# Shaping a minibinder against a response regulator receiver domain

The starting design is a 90-residue minibinder set against a response regulator receiver domain-containing protein from Cryptosporangium.

Target sequence: MMKAFAPATTLAEPRVPTTGAQVLVIDDDPDIRAMLEWALSRSGLDVATAVDGRTGLAAASALRPDLIVLDVMMPGQSGLLVCDQLRRTSSTMTTPILMLSAAPTETNMAWGREAGANAFLAKPLSPALLTAHVHRMLDEGPATPPPWHAPRSR

Starting design: SDSDYIWYIEVKGSSDEAKESLEDVFDFVARISIGQGIYGILHELDDTLILTLFFDDKKLAKRYYKLVKKLHKYFQGNVEVTIELHRERR

The two are predicted to dock like this:
Amino acid sequence: MMKAFAPATTLAEPRVPTTGAQVLVIDDDPDIRAMLEWALSRSGLDVATAVDGRTGLAAASALRPDLIVLDVMMPGQSGLLVCDQLRRTSSTMTTPILMLSAAPTETNMAWGREAGANAFLAKPLSPALLTAHVHRMLDEGPATPPPWHAPRSR
Amino acid sequence: SDSDYIWYIEVKGSSDEAKESLEDVFDFVARISIGQGIYGILHELDDTLILTLFFDDKKLAKRYYKLVKKLHKYFQGNVEVTIELHRERR
């Protein structure tokens, strides 16, 4: 089968109406951020975005999203530090956090767990796998305790 | 009158994962390219899915070439696809 699109006359389709859950995506790359927003929105999620750690922390406090997707490698402020700060802030301390990493090492994943991340996904990852994981985390609900209460058994 | 060339990006894949990736890229590019004068075709030939994006402008073609490569690397980097930028004289 063949599909095609033509220039200029195609209006953007309206976003799928939200079905309840709100996700905040924090990623400094505008192309990746747009693709993540597109993928998650078409699965029925209400998606907000932030371009860096500082705006991401502000957005998380203001919006109190049901889940945060957070890129590890951001200029200026590591996603690990953002994750740690989210866990230390009362309004976001139990918010599920999914971290995305281009090259997860055992050390980086351990640091993510210590900072309070609920999951790490290695890039590359398909939009379908990302979406499924996000929905699974949303179904599980609020996150485990802050990092200073993390259990010894990782 | 404008350009002596049509520029195009050709992305090919044969595995189920590659085909899913090409479908996602096609749909995403269709959405973000509104107003930029881009045509896109997605078709299957034998066991290979082929995404072709057409451009009248070299700079736009190169920008989308970088975009498609970045999206593949980020989302499907382990999946075998070929991504090529070509030109044809009108």

All structures here are computed, and every verdict on binding comes from a predicted interface rather than a measurement.

The binder's two helices lie across the target's helical face, around Met35 and Trp38, and reach the target's Lys123 to Pro127 stretch. Binder strand 2 and its neighbours hold the target's N-terminal segment.

## Strand 2 and helix 1

It is through Y39I that the binder is first modified, and its predicted affinity holds steady. Tyr39, on strand 2, rests against target Ala6 and Pro7, while isoleucine reaches only Pro7. The ring seems dispensable, and the starting design remains the running best.

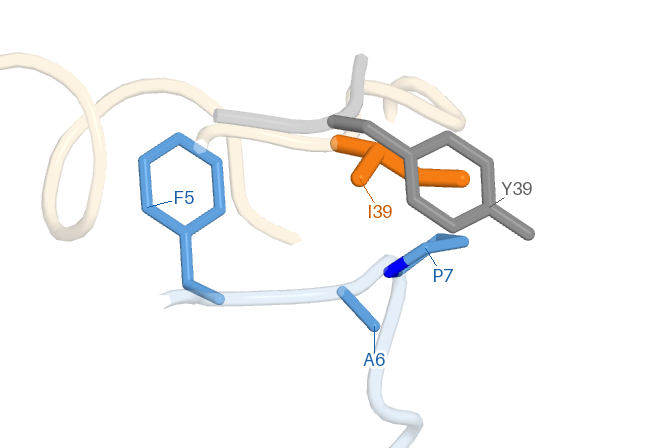
Y39I beside target Phe5, Ala6 and Pro7, with the old side chain gray, the new one orange and the target's residues blue. Only one of the repeated predictions is pictured each time, with dashes for its possible hydrogen bonds; the text follows the consensus of the predictions, so the two can differ.

Here's my read on E23S+F26K, both in helix 1: probably a large loss in affinity. Glu23 has no steady target contact, while Phe26 lies against target Lys3, Ala4 and Phe5. The variant yields no reliable model of the complex. Removing an acid and adding a base near target Lys3 may be electrostatically unfavorable, but neither substitution can be singled out.

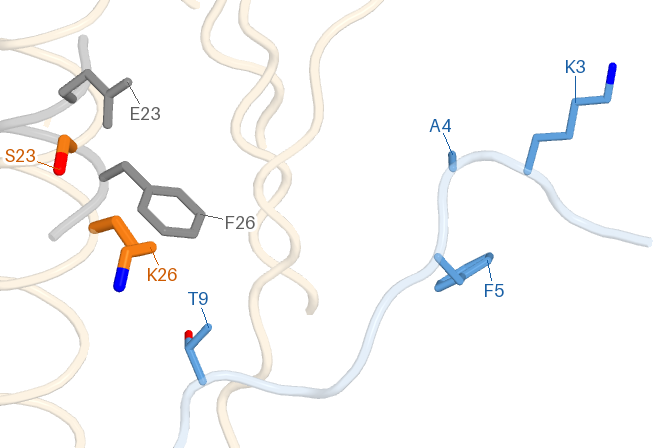
E23S+F26K, with target Lys3, Ala4, Phe5 and Thr9.

If the binder takes on H43Y, its engagement with the target will likely be preserved. Either ring at this strand 2 position touches target Met2, and the loss of a contact between binder Ile34 and target Ala12 has little apparent cost. His43 stays.

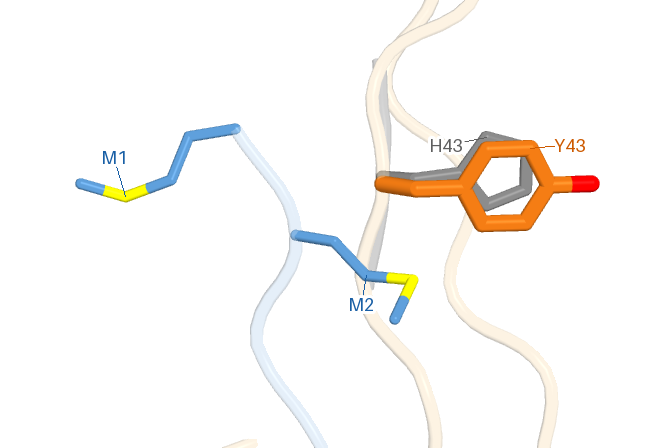
H43Y near target Met1 and Met2.

## Helix 2 and the N-terminal contacts

It is the L71F variant that is assessed next, and its predicted binding is much stronger than that of the running best. Leu71, in helix 2, touches only target Met35, whereas phenylalanine reaches Trp38 too. The broader ring plausibly fills the space between these hydrophobic side chains. Binder Asp27 gains a hydrogen bond to Trp38, and binder Phe75 shifts toward it, giving up contacts with target Leu36, Leu125 and Ser126. L71F is carried forward.

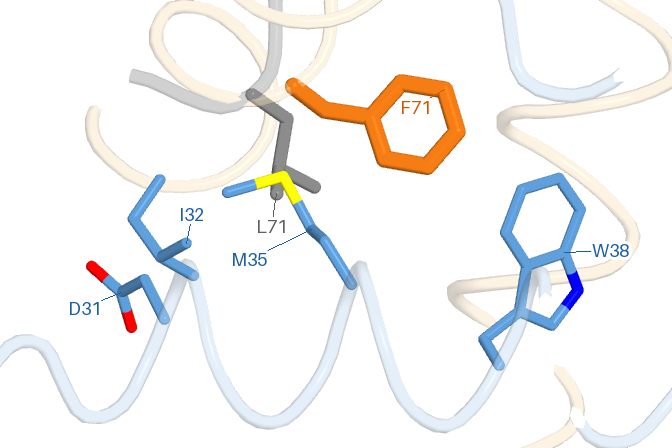
L71F among target Asp31, Ile32, Met35 and Trp38.

For variant G40V, the prediction is parity. Gly40, in strand 2, makes a backbone hydrogen bond with target Phe5, while valine makes no lasting contact. Binder Glu23 and Phe26 also let go of target Lys3. This grip on the N-terminus apparently contributes little, and the substitution is set aside.

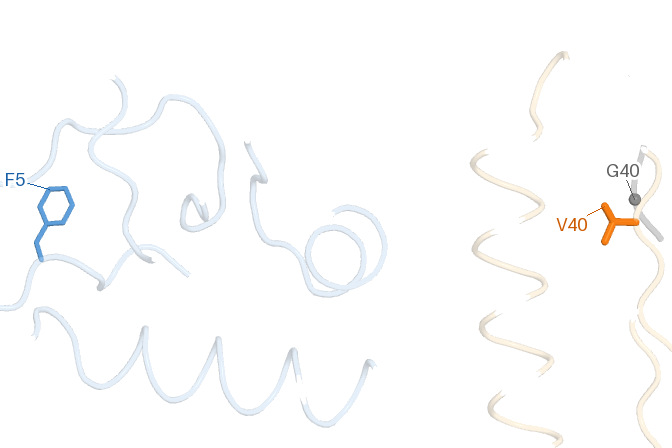
G40V beside target Phe5.

With I34W, the binder's computed affinity holds steady. In the running best, this loop isoleucine touches only target Leu11. Tryptophan spreads over target Ala8 and Thr10 through Pro14, yet the extra contact brings no evident benefit, so Ile34 stays.

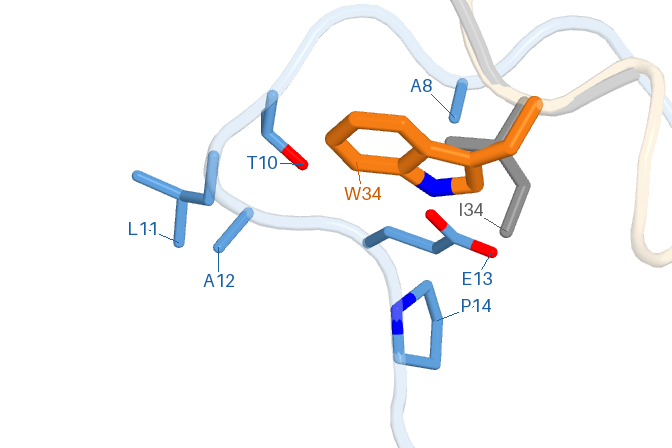
I34W against target Ala8 and Thr10 through Pro14.

## The helical face and its rim

My read on Q76Y is a probable large gain in affinity. Gln76, at the end of helix 2, has no settled contact, but tyrosine lies against target Ser126 and Pro127. Aromatic rings stack well on proline, which may explain the gain. Binder Phe75 also leaves target Trp38 and recovers its Leu36 contact and its backbone hydrogen bond with Ser126. The running best now carries L71F+Q76Y.

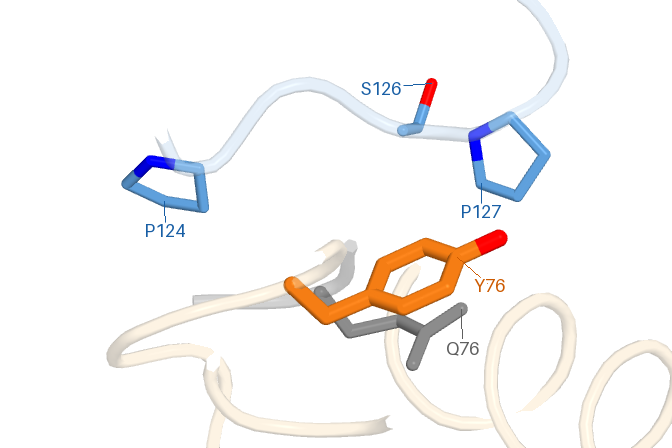
Q76Y beside target Pro124, Ser126 and Pro127.

If the binder takes on F28M+R63Y, its engagement will likely be impaired. In helix 1, Phe28 covers target Ala34, Met35 and Trp38, and methionine misses Ala34. In helix 2, Arg63 forms a salt bridge with target Asp31, which tyrosine replaces with a hydrogen bond. Poorer packing, the lost charge pair or both could be responsible, and the pair is dropped.

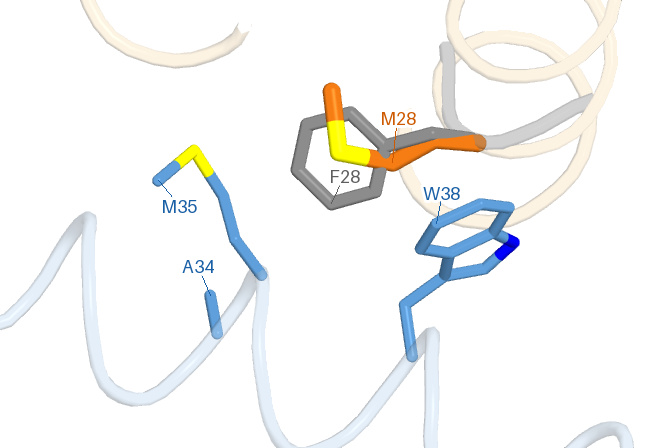
F28M, from F28M+R63Y, against target Ala34, Met35 and Trp38.

The R31F variant has predicted binding on par with that of the running best. Arginine and phenylalanine at this helix 1 position both lean on target Trp38, though binder Asp27 loses its hydrogen bond to that residue. A second ring apparently offers nothing over arginine's long side chain, so Arg31 stays.

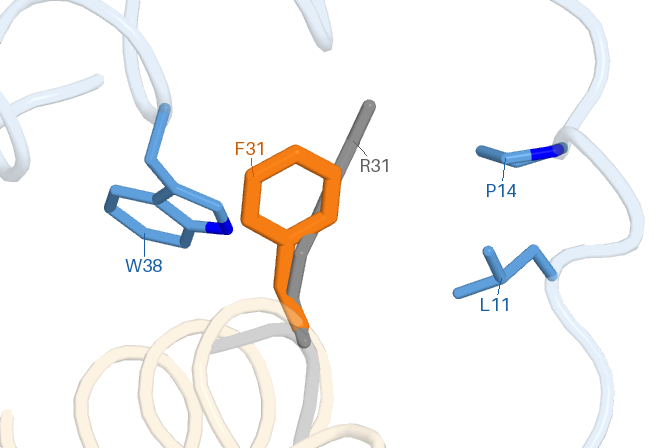
R31F with target Leu11, Pro14 and Trp38.

For variant F71L, the prediction is an affinity loss. Restoring leucine keeps the contact with target Met35 but gives up Trp38. The hydrogen bond from binder Asp27 and the salt bridge from binder Arg63 also disappear. This reversal supports the idea that position 71 needs a ring's reach, and Phe71 is retained.

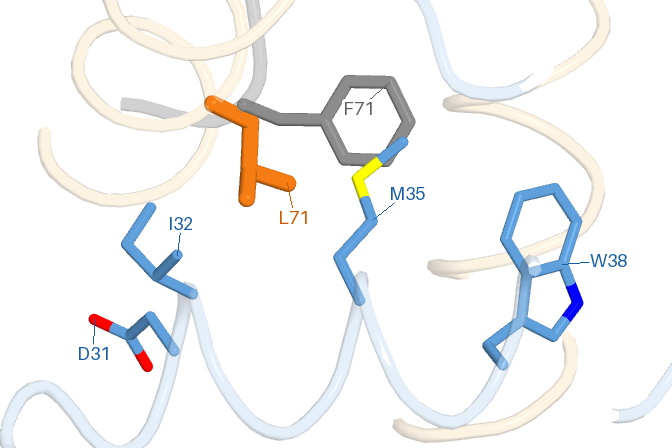
F71L among target Asp31, Ile32, Met35 and Trp38.

## The edges of the interface

When the binder is modified through H43A, its predicted affinity is essentially unchanged. Even alanine touches target Met2. With histidine, tyrosine and alanine faring alike, side-chain size seems to matter little here, and the running best stands.

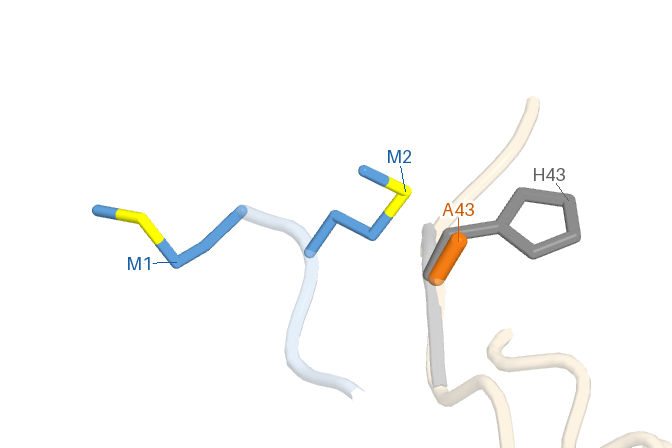
H43A near target Met1 and Met2.

Here's my read on K70H: probably no real difference. Lys70, in helix 2, forms salt bridges with target Asp29 and Asp31 and touches Ile32. Histidine instead hydrogen-bonds to Asp31 and touches Met35. These contacts may compensate, or the exposed salt bridges may be worth little in water. Lys70 stays.

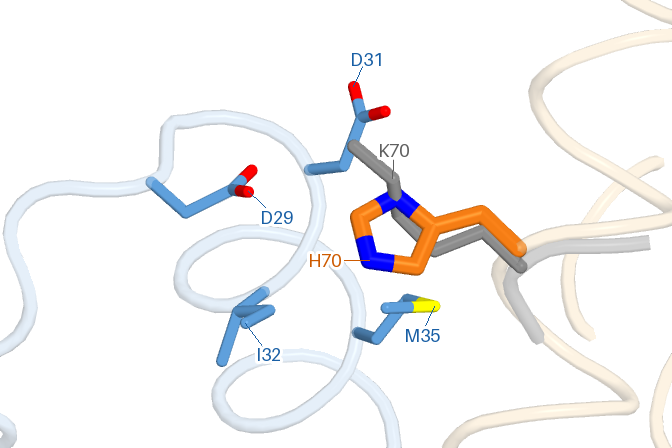
K70H with target Asp29, Asp31, Ile32 and Met35.

Should the binder take on I38W, its engagement will likely be preserved. Both residues at this loop position contact target Phe5, but with tryptophan present, binder Leu53 loses Phe5 and binder Phe26 loses target Ala4. The added bulk seems only to reshuffle contacts, and it is not kept.

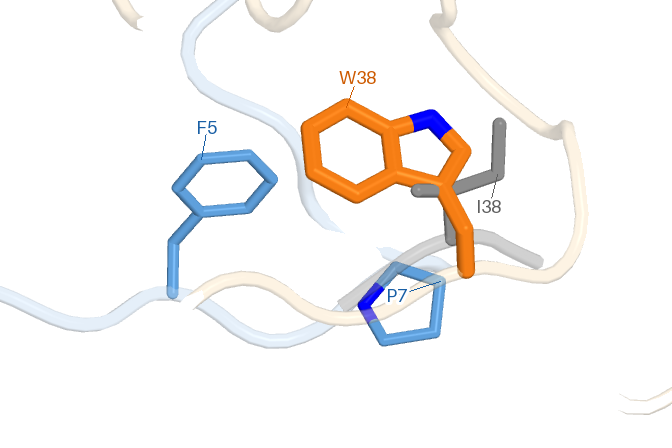
I38W beside target Phe5 and Pro7.

## Along both helices

For the A30V+Y76M variant, computed binding is weaker than that of the running best. Valine in helix 1 keeps alanine's contact with target Phe5. Met76, however, only grazes target Pro124, abandoning Ser126 and Pro127, and binder Phe75 loses its backbone hydrogen bond with Ser126. Losing the tyrosine ring is the likelier cause, though A30V is not tested alone. Neither is kept.

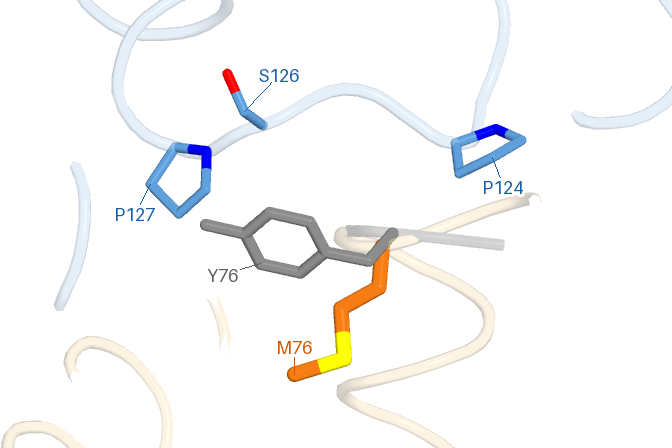
Y76M, from A30V+Y76M, near target Pro124, Ser126 and Pro127.

For variant F26E+Y39E, the prediction is an affinity gain. Binder Phe26 and Tyr39 together cover target Lys3 through Pro7, and neither glutamate makes a steady contact. Meanwhile, binder Tyr74 gains a backbone hydrogen bond with target Leu125, and binder Phe75 regains target Trp38. Releasing the N-terminus may let helix 2 seat better, but the contacts do not settle the cause or which substitution matters. Losing Phe26 is evidently tolerable, so that alone is unlikely to explain E23S+F26K. Both glutamates are carried forward.

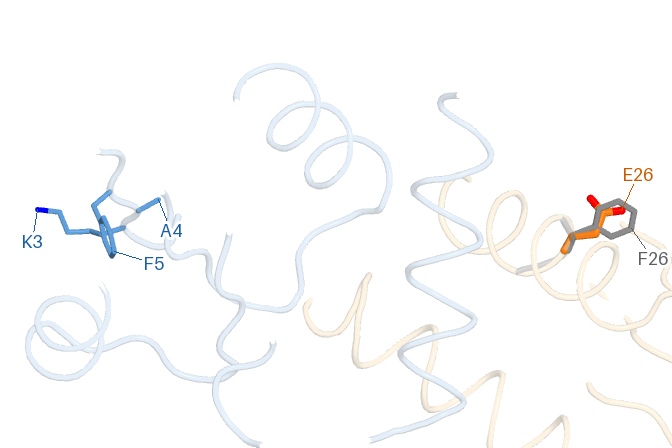
F26E, from F26E+Y39E, with target Lys3, Ala4 and Phe5.

It is through F75L that helix 2 is modified next, and predicted affinity falls. Phe75 spans target Met35, Leu36, Trp38, Ser126 and Pro127. Leucine keeps Trp38, Pro127 and the backbone hydrogen bond with Ser126, but loses Met35 and Leu36. The binder shifts, and its Asp27 loses a salt bridge with target Arg42. Leucine is probably too small for this site, so Phe75 stays.

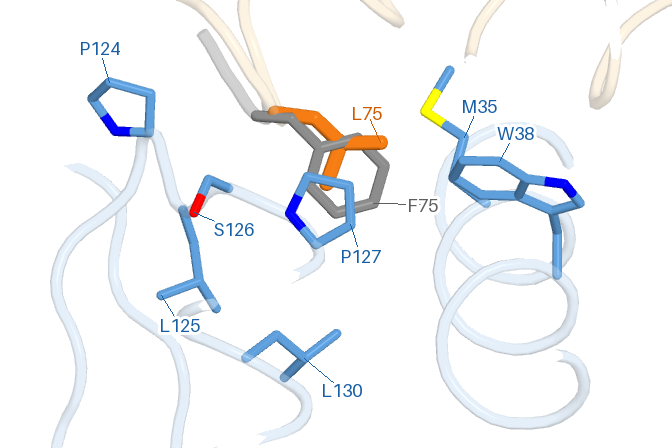
F75L among target Met35, Leu130, Trp38 and Pro124 through Pro127.

My read on F28Q is a probable large loss in affinity. Glutamine still touches target Met35 and Trp38 but misses Ala34, while binder Tyr74 loses Met35 and binder Phe75 loses Trp38. A polar amide likely pays to shed water against this hydrophobic patch without matching the ring's fit. Phe28 stays.

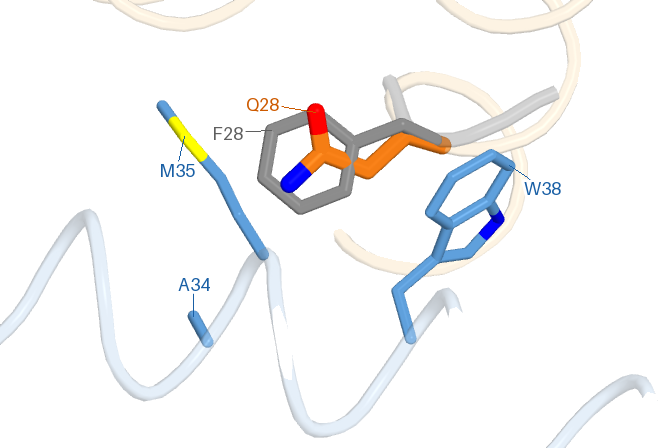
F28Q against target Ala34, Met35 and Trp38.

## What this target wants

The best design overall carries F26E+Y39E+L71F+Q76Y. It is predicted to bind far better than the starting design, with a confidently modelled interface.

Final design: SDSDYIWYIEVKGSSDEAKESLEDVEDFVARISIGQGIEGILHELDDTLILTLFFDDKKLAKRYYKLVKKFHKYFYGNVEVTIELHRERR

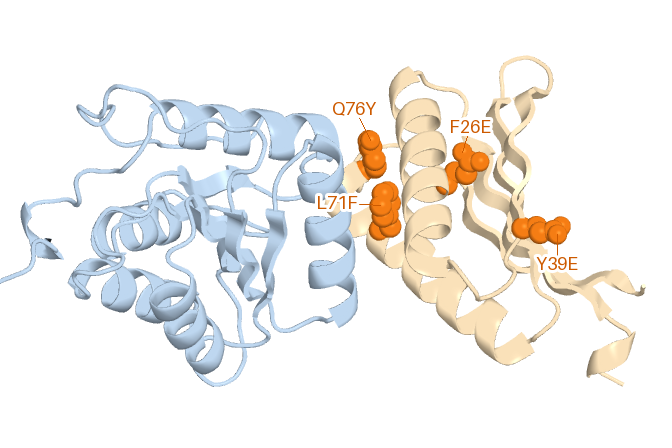
The final complex, with the target pale blue, the binder pale orange and the side chains that differ from the start as orange spheres.

The predictions favor an aromatic cluster on the target's helical face. Binder Phe28, Phe71 and Phe75 gather around target Met35 and Trp38, while binder Tyr76 covers target Ser126 and Pro127. Binder Tyr74, never varied, also contacts this face and joins Phe75 in backbone hydrogen bonds to the target's loop at Leu125 and Ser126.

Complementary charges line the rim. Binder Asp24 and Asp27 meet target Arg42, binder Arg63 meets target Asp31, and binder Lys70 meets target Asp29 and Asp31, although histidine serves about as well at position 70.

The predictions argue against leucine at binder positions 71 or 75, glutamine at 28, and giving up the ring at 76. They also disfavor E23S+F26K, for reasons that remain uncertain. Extra bulk against the target's N-terminal segment earns no predicted benefit, and the best design makes no steady contact with it.